# A nanobody against a sulfatase-modifying factor enzyme-like domain

A cysteine sits in a loop at the heart of this site, with aromatic side chains and aspartates for neighbours. It belongs to our target, a sulfatase-modifying factor enzyme-like domain-containing protein, and the binder is a nanobody. Every structure and every effect on binding described here comes from a computational model, and none is measured.

Target sequence: MGEKMKKLLLLIATTLLLHSENYTNSIGMEFAKIPSGSFMMGRDSNFEEGNDDELPQHQESVSSFYIQTTEVTQAQWMAVMGSNPSQFKGRTNPVEMVSWYDAKAFIEKLNAKEGTSKYYLSSEVEWEYAARAGSTTAYCFGDDEGGLGEYAWYYYNSNKQTHPVAQKRANKWGLYDMHGNVWEWTSSCDSKNYNSGCYSEGSRSLRGGCWSCDADSSRAAYRSSYSPAVRYYGGGFRVARMLD

Starting nanobody: QVQLQESGGGLVQAGGSLRLSCAASGRTIIDYNMGWFRKAPGKEREFVAAIEPIGGRTYYADSVKGRFAFSRDNAKNTVYLQMNSLKPEDTAVYYCVAAIRDTRKGYNENIYDYWGQGTQVTVSS

Modelled complex:
């Protein structure tokens, strides 16, 4: 058995193990199990250009959790909330035009529907850990934005709209659209940098970039924020879940 | 499709203040990277200020930093440029601009899809 075939078999085995850990809930939301570990959050200013709020790069420890493999789709949203707020209609497109409060309300109703309290909105730390999937580069796949079109819907390939989830390549942990499509609300507040407290009262973090974003805004380290009441056609979310 | 209408220009003495307004119709301003450019006689059109659609980061040309403040009022679908400590060299036609592209490169006029008709600001010495 050749070295190339051994590497292929290892990749296949690793992929099967990761997929077998996925959880699908009562309304068809698929979750990947994210391993516990530590990672370097933020950007290395020696090698990655970006904003000051991405600094300092620092180590974070993250407990294992589930995170949705895609953004919440319009079909999943409607199954819980009953109506579709989104500007760009499509059953399997991400829901957008949802505020941070709307996202929390969805999660509360999902918990009630399943008789649990385990669904939640991920922190900025959990989000970046999952998006990087072990990478230390600008994107999950490396530093070269020339590869972004394989992983993301962004300004140059989106034709000015959202697209069905999971049509691009997943990262190493089986998560889709962590770069592009829609910005994703987190539970975290906005801050001036990682050493400071909340930058402004009430603002919530958004991560990942969107269909109208340049490659720079789609970097794993890129931070954005908005008032929790804002609804934006480039903004949605994905759901996290505690382990059983 | 967004349409942009500037107002608030006029004649002001050096050291004075003006507030420019840019009212948008057709779409909400929250959807856009918004900006101001200006064109003075005999000079190339130049960047003045920009504001991102998400996060609301503002950027200013060095020549206006600390004197001008860019803000938005989502309820009125309007952005403002507060211009303080005006100088004769601020005399220009000021253009409100909008782009779908979410970018840190708001200083680059080529990113903007929509341009207002302009409003004249004249600062007398």
């Amino acid at each position: 058995m050749g070295e190339k075939m051994k590497k292929l078999l290892l990749l296949i085995a690793t992929t099967l193990l990761l997929h077998s850990e996925n959880y699908t809930n009562s309304i068809g939301m698929e979750f990947a199990k994210i391993p516990s570990g530590s990672f370097m959050m933020g950007r290395d200013s020696n090698f990655e250009e970006g904003n000051d709020d991405e600094l300092p790069q620092h180590q974070e420890s993250v407990s294992s959790f589930y995170i949705q493999t895609t953004e919440v789709t319009q079909a999943q949203w409607m199954a819980v909330m009953g109506s579709n707020p989104s500007q760009f209609k499509g059953r399997t497109n991400p829901v957008e035009m949802v505020s941070w409060y709307d996202a929390k309300a969805f999660i509360e109703k999902l918990n009630a529907k399943e008789g649990t309290s385990k669904y939640y909105l991920s922190s900025e730390v959990e989000w970046e850990y999952a998006a990087r999937a072990g990478s230390t580069t600008a994107y999950c796949f490396g530093d070269d934005e020339g590869g972004l079109g394989e992983y993301a819907w962004y300004y140059y390939n989106s034709n000015k709209q959202t697209h069905p989830v999971a049509q691009k390549r997943a990262n190493k942990w089986g998560l889709y659209d962590m770069h592009g499509n829609v910005w994703e609300w987190t539970s975290s507040c906005d801050s001036k940098n990682y050493n400071s407290g909340c930058y402004s009262e009430g603002s919530r973090s958004l991560r990942g970039g969107c269909w109208s974003c340049d490659a720079d805004s789609s970097r794993a380290a890129y931070r954005s924020s908005y008032s929790p009441a804002v609804r934006y056609y480039g903004g949605g979310f994905r759901v996290a879940r505690m382990l059983d | 499709q967004v349409q942009l209408q500037e107002s608030g220009g006029g004649l002001v003495q050096a050291g004075g203040s003006l507030r420019l307004s840019c009212a948008a119709s057709g779409r909400t301003i929250i959807d856009y990277n918004m900006g101001w450019f200006r064109k003075a006689p005999g000079k190339e059109r130049e960047f003045v200020a920009a504001i991102e659609p998400i996060g609301g980061r503002t950027y200013y040309a060095d020549s206006v930093k600390g004197r001008f403040a860019f803000s938005r009022d989502n309820a009125k679908n309007t952005v403002y440029l507060q211009m303080n400590s005006l100088k004769p060299e601020d005399t220009a036609v000021y253009y409100c601009v909008a782009a779908i592209r979410d970018t840190r490169k708001g200083y680059n006029e080529n990113i903007y899809d929509y341009w207002g008709q302009g409003t004249q600001v004249t600062v007398s010495s």

Numbering runs sequentially along each chain, without an antibody scheme. The cysteine is target Cys213, and the binder's CDR3 loop lies against it. CDR2 meets the target strand from Ser224 to Tyr226, while CDR1 reaches target Tyr226, Val230 and Tyr233. Each design makes replacements in the parent, meaning the best design so far, and is compared with it.

## The strand and the edges of the site

We begin with leucine in place of binder Ile54, which rests on target Tyr226 and Tyr232. Swapping it in is predicted to leave the nanobody a weaker binder. The model finds no reliable pose, so contacts cannot explain why such a conservative replacement costs anything.

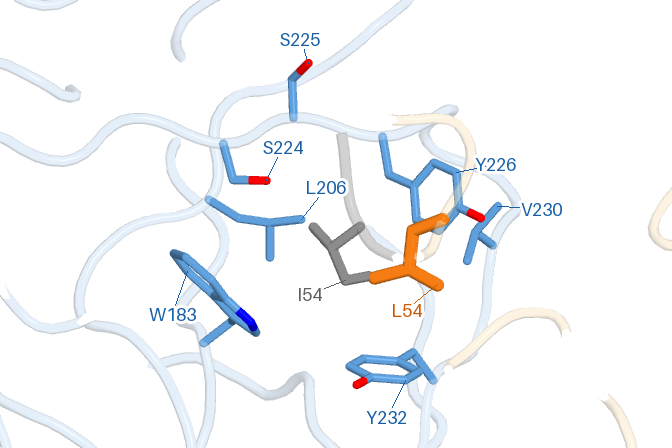
Leucine in place of Ile54, laid onto the parent's pose near Trp183, Tyr226 and Tyr232, with the old side chain gray, the new one orange and target residues blue. Here and below, any dashes link polar atoms that lie close in one sampled model; the description keeps to bonds found in a majority of the models.

Next come leucine in place of binder Arg27 and methionine in place of Arg104. Arg27 lies against target Tyr233. Arg104 touches target Gly50 and forms a salt bridge with Asp216, close to the like charge of Arg219. The pair greatly weakens predicted binding. No dependable pose emerges; losing the salt bridge is a plausible cause, but the replacements cannot be separated.

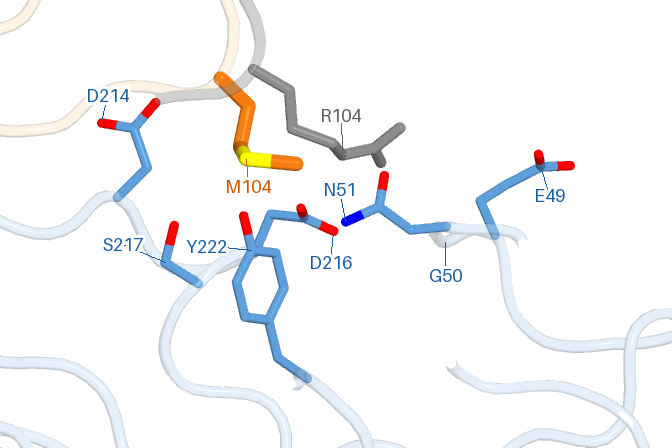
Methionine in place of Arg104, laid onto the parent's pose near target Gly50, Asp216 and Tyr222.

Now take glycine in place of binder Arg27, the Tyr233 contact, together with leucine in place of Ile54, the contact for Tyr226 and Tyr232. Placed in the parent, they leave modelled binding about where it was, and the parent stays. Gly27 has no lasting contact, and binder Asp31 loses its backbone hydrogen bond to Tyr233. Leu54 keeps both tyrosines and adds target Trp183. Arg27 therefore seems dispensable, though the contacts do not explain why leucine fares better here than alone.

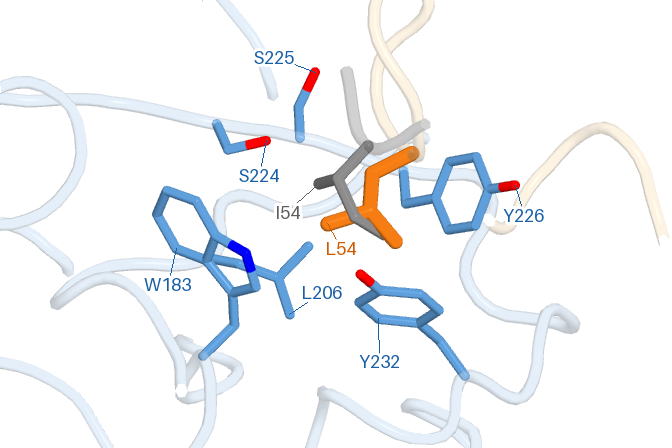
Leucine in place of Ile54, with target Trp183, Tyr226 and Tyr232.

Another design puts serine in place of binder Gly55 and valine in place of Thr103. The glycine's backbone hydrogen-bonds to target Ser224 and Ser225, and the threonine hydrogen-bonds to target Asp214. For this variant we'd expect much weaker binding than the parent's. Its pose is uncertain. Valine resembles threonine in shape but lacks the hydroxyl, which may matter beside an aspartate, although serine could also be responsible.

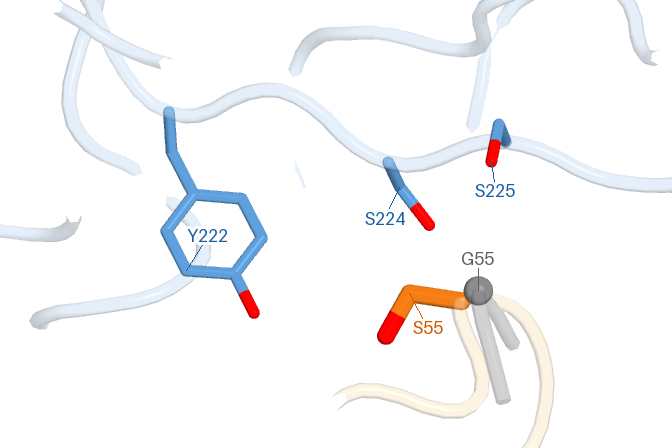
Serine in place of Gly55, with target Tyr222, Ser224 and Ser225.

## The cysteine loop and Tyr232

Consider alanine in place of binder Gly55, on the strand at Ser224 and Ser225, with glutamine in place of Asp102. The aspartate touches target Cys213 and pairs its backbone with those of Ser212 and Asp214. Swapping in both is predicted to make a far stronger binder, and this becomes the parent.

Gln102 keeps the backbone pairing and adds hydrogen bonds to target Trp183, Ser212 and Tyr232. Ala55 rests on Ser224, while binder Arg101 loses a salt bridge to Asp214. Glutamine is longer than aspartate, uncharged, and able to donate as well as accept hydrogen bonds, so it plausibly suits this polar, aromatic recess. We cannot, however, divide the credit between it and alanine.

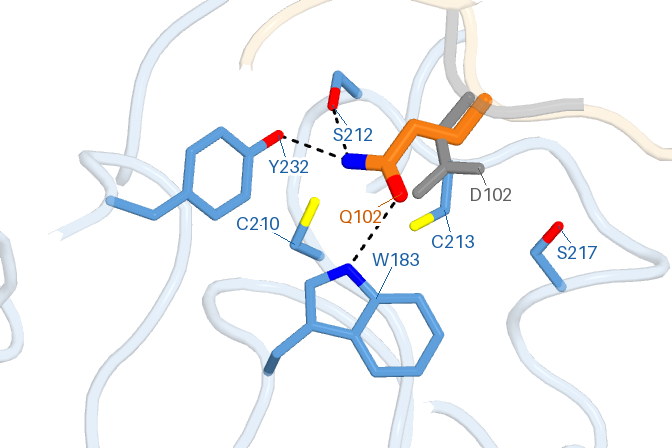
Glutamine in place of Asp102, with target Trp183, Ser212, Cys213 and Tyr232.

We turn to methionine in place of binder Pro53, which has no persistent target contact. The replacement strengthens predicted binding and is carried forward. Met53 lies against target Tyr232, and binder Gln102 gains a backbone hydrogen bond to Ser217 while losing some packing on Ser212. A flexible, nonpolar side chain probably helps by reaching a ring that proline cannot, and removing proline may also free the backbone.

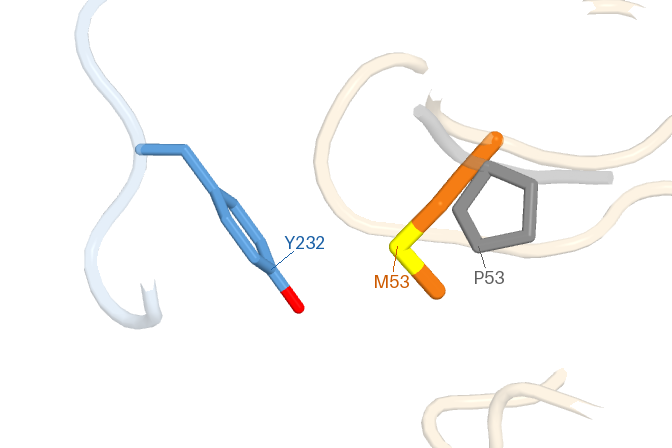
Methionine in place of Pro53, with target Tyr232.

## The acidic patches and the neighbouring strand

The next design has glycine in place of binder Arg57 and phenylalanine in place of Arg104. Arg57 touches target Asn51, forms a salt bridge with Asp53, and hydrogen-bonds to Tyr222 and the backbone of Arg223. Arg104 pairs with target Asp216. Placed in the parent, these replacements shift predicted binding very unfavorably. The model cannot settle on a pose, perhaps because both acidic residues lose their partners at once.

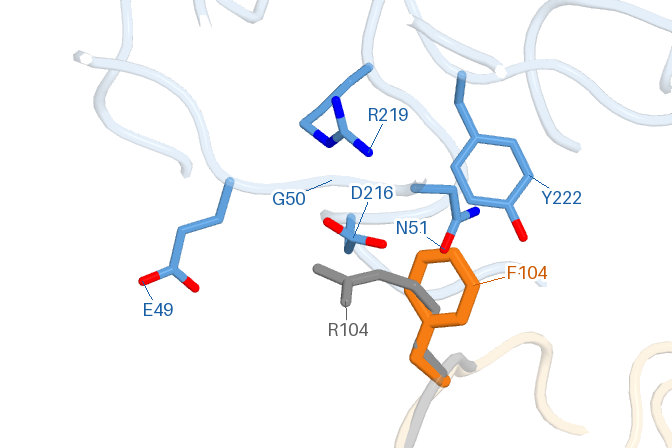
Phenylalanine in place of Arg104, laid onto the parent's pose near target Gly50, Asp216 and Arg219.

Now we have valine in place of binder Ala55, which only grazes target Ser224 and Ser225, and lysine in place of Arg104, the partner of Gly50 and Asp216. We'd expect this variant to bind far more weakly than the parent. Lys104 keeps the salt bridge but leaves Gly50, and Val55 merely brushes the strand. Binder Arg57 loses its hydrogen bonds to Tyr222 and Arg223. The branched valine may disturb CDR2, or lysine may be a poor stand-in for arginine's broad, flat tip.

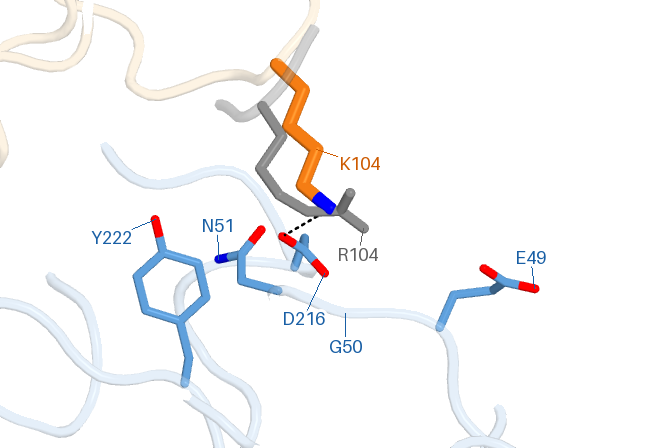
Lysine in place of Arg104, with target Gly50, Asn51 and Asp216.

Next is asparagine in place of binder Ile54, which in this parent contacts target Trp183, Tyr226 and Tyr232. Swapping it in is predicted to give a stronger binder, which becomes the parent. Asn54 retains Tyr226, gives up the other rings, and hydrogen-bonds to target Ser224. Despite the aromatic surroundings, a well-placed polar group seems worth more here than nonpolar bulk. Neither isoleucine nor leucine has a side chain that can make this bond.

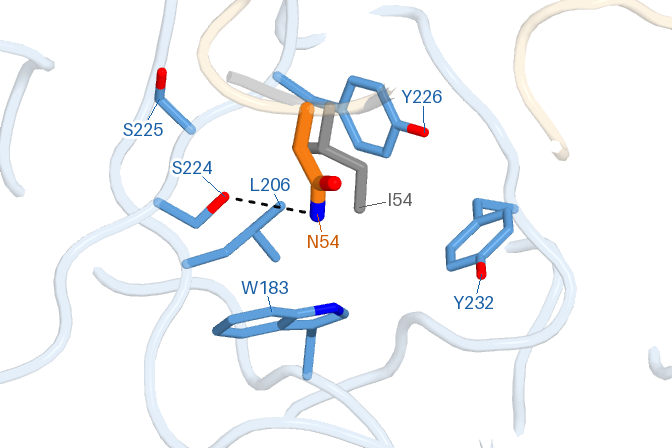
Asparagine in place of Ile54, with target Trp183, Ser224, Tyr226 and Tyr232.

## The binder's arginines

This design has only glycine in place of binder Arg57, the partner of target Asn51, Asp53, Tyr222 and Arg223. The replacement weakens predicted binding. Gly57 makes no stable contact, so the loss probably reflects the missing salt bridge and hydrogen bonds. It is smaller than the loss seen alongside Phe104, which hints that both replacements mattered there, although the parents differ.

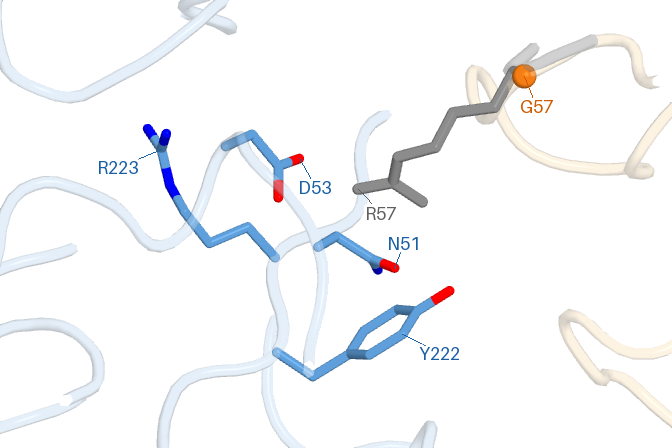
Glycine in place of Arg57, with target Asn51, Asp53, Tyr222 and Arg223.

In CDR3, take serine in place of Arg101, which now lies on target Tyr155 and hydrogen-bonds to Tyr156. Placed in the parent, serine shifts modelled binding sharply for the worse. It still touches Tyr155 but loses the bond to Tyr156, and a new salt bridge between binder Asp113 and target Lys160 does not compensate. Serine is probably too short to serve both tyrosines.

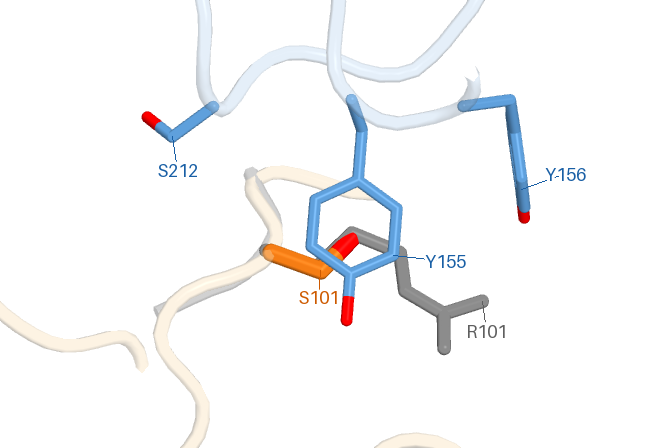
Serine in place of Arg101, with target Tyr155, Tyr156 and Ser212.

Then comes glutamate in place of binder Arg104, which pairs with target Asp216 but also sits near the positive Arg219. For this variant we'd expect much weaker binding than the parent's. Glu104 does form a salt bridge with Arg219 and a hydrogen bond to target Asn51, but it brings negative charge close to target Glu54 and Asp216. The patch appears to be acidic on balance, so satisfying its one nearby arginine is a poor trade.

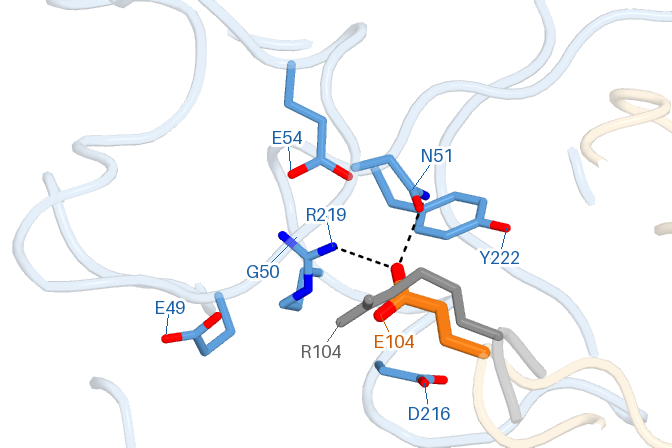
Glutamate in place of Arg104, with target Asn51, Glu54, Asp216 and Arg219.

We also examine histidine in place of binder Arg57, with its network around target Asp53 and Tyr222. Swapping it in is predicted to leave a weaker binder. His57 keeps only the contact with target Asn51. Histidine is shorter and usually neutral, so, like glycine, it seems unable to supply the reach and charge that the network needs.

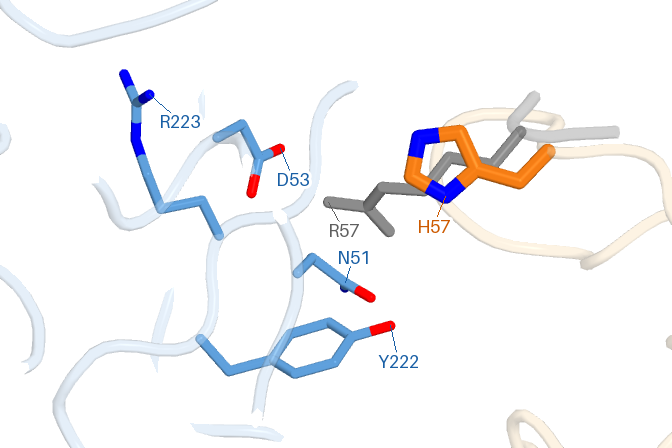
Histidine in place of Arg57, with target Asn51, Asp53, Tyr222 and Arg223.

## The aromatic residues and the CDR3 contacts

Here lysine in place of binder Glu52 accompanies aspartate in place of Gln102. Glu52 just brushes target Tyr222, while Gln102 bonds to Trp183, Ser212 and Tyr232. The pair greatly weakens predicted binding. The pose shifts, Lys52 finds no steady partner, and binder Asn54 loses its bond to Ser224. Asp102 keeps Trp183 but loses the side-chain bonds to Ser212 and Tyr232 and the backbone pairing with Asp214. This fits a preference for glutamine, though lysine may share the blame.

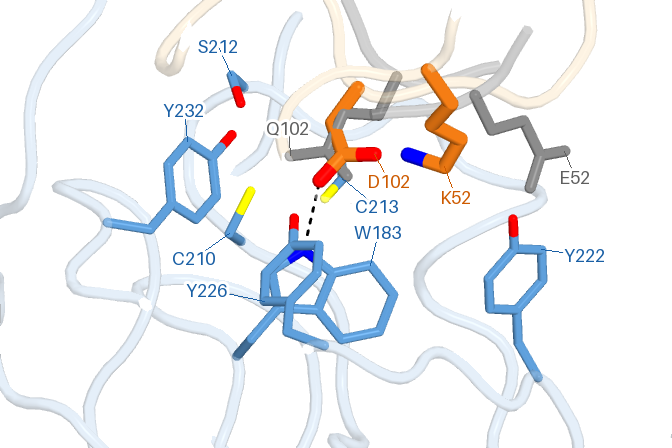
Aspartate in place of Gln102 and lysine in place of Glu52, with target Trp183, Ser212, Tyr222 and Tyr232.

In CDR1 we put valine in place of Ile30 and serine in place of Asp31. Ile30 touches target Val230 and bonds through its backbone to Tyr226, while Asp31 lies against Tyr232 and Tyr233. In the parent, these replacements leave predicted binding essentially unchanged, and they are not kept. Val30 preserves the old contacts, and Ser31 holds only Tyr233. CDR2 gains hydrogen bonds to the target's tyrosines, while binder Met53 leaves Tyr232 and Gln102 leaves Trp183. The gains and losses may simply cancel.

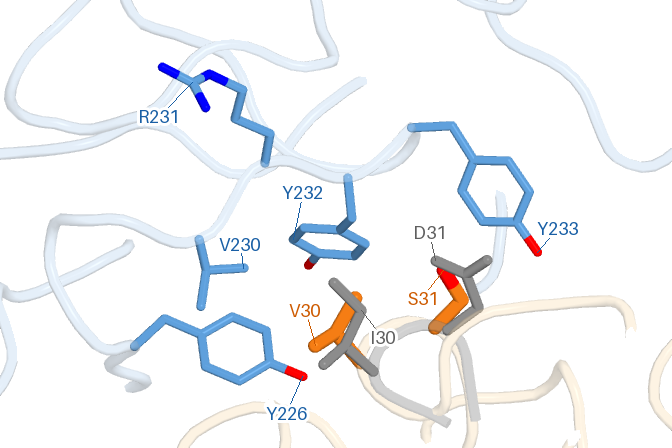
Valine in place of Ile30 and serine in place of Asp31, with target Tyr226, Val230, Tyr232 and Tyr233.

Now consider lysine in place of binder Ile100, which sits against target Trp211. We'd expect this variant to bind far more weakly than the parent. With no trustworthy pose, we can only infer that lysine covers the ring less well, or that nearby target Lys160 repels it.

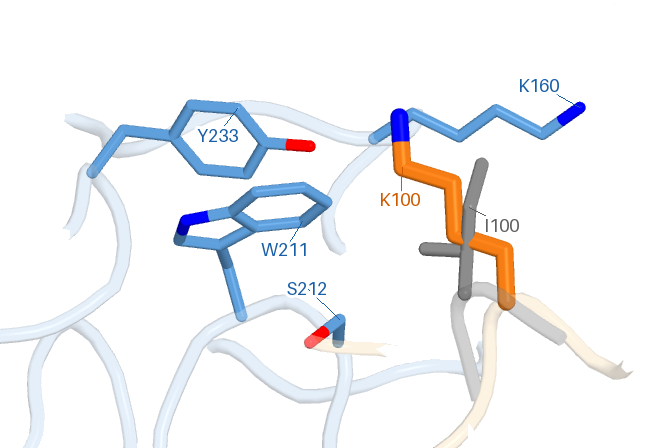
Lysine in place of Ile100, with target Lys160, Trp211, Ser212 and Tyr233.

Another design has glutamine in place of binder Arg104, the contact for target Gly50 and Asp216. Swapping it in is predicted to make the nanobody a weaker binder. Gln104 only skims target Asn51, Asp216 and Tyr222, and binder Ile100 moves from Trp211 to Lys160. A neutral side chain costs less than glutamate does, as we would expect if this patch favors positive charge.

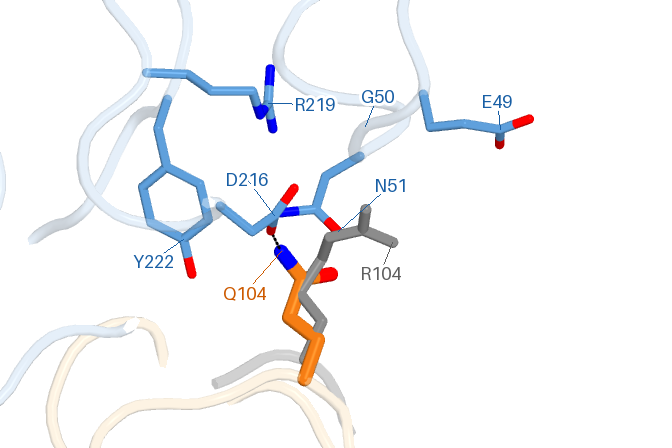
Glutamine in place of Arg104, with target Asn51, Asp216, Arg219 and Tyr222.

## What this target wants

The best design overall carries Met53, Asn54, Ala55 and Gln102. Its interface is modelled with confidence, and it is predicted to bind far more strongly than the starting nanobody.

Final nanobody: QVQLQESGGGLVQAGGSLRLSCAASGRTIIDYNMGWFRKAPGKEREFVAAIEMNAGRTYYADSVKGRFAFSRDNAKNTVYLQMNSLKPEDTAVYYCVAAIRQTRKGYNENIYDYWGQGTQVTVSS

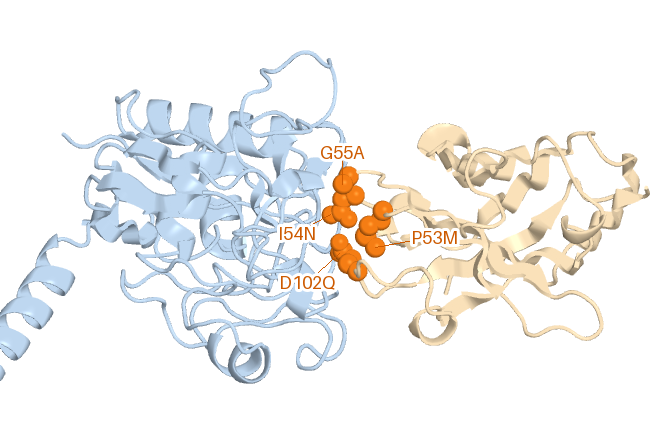
The whole final complex, with the target pale blue, the binder pale orange and the side chains that differ from the start as orange spheres.

The predictions favor a CDR3 that pairs its backbone with the target's cysteine loop and offers glutamine at 102 to Trp183, Ser212 and Tyr232, although glutamine's effect is never isolated. Around it they favor nonpolar Ile100 on target Trp211, long Arg101 at Tyr155 and Tyr156, and Arg104 at Asp216. Thr103, bonded to target Asp214, is prudent to keep.

In CDR2 they favor methionine at 53 against target Tyr232, asparagine at 54 for Ser224, and arginine at 57 for Asp53 and Tyr222. Position 55 looks safest as alanine, since serine and valine appear only in paired designs that lose ground. CDR1 seems more tolerant at positions 27, 30 and 31.

The predictions argue against shortening the binder's arginines at 57 and 101, placing lysine at 100, and neutralizing or, above all, reversing the charge at 104.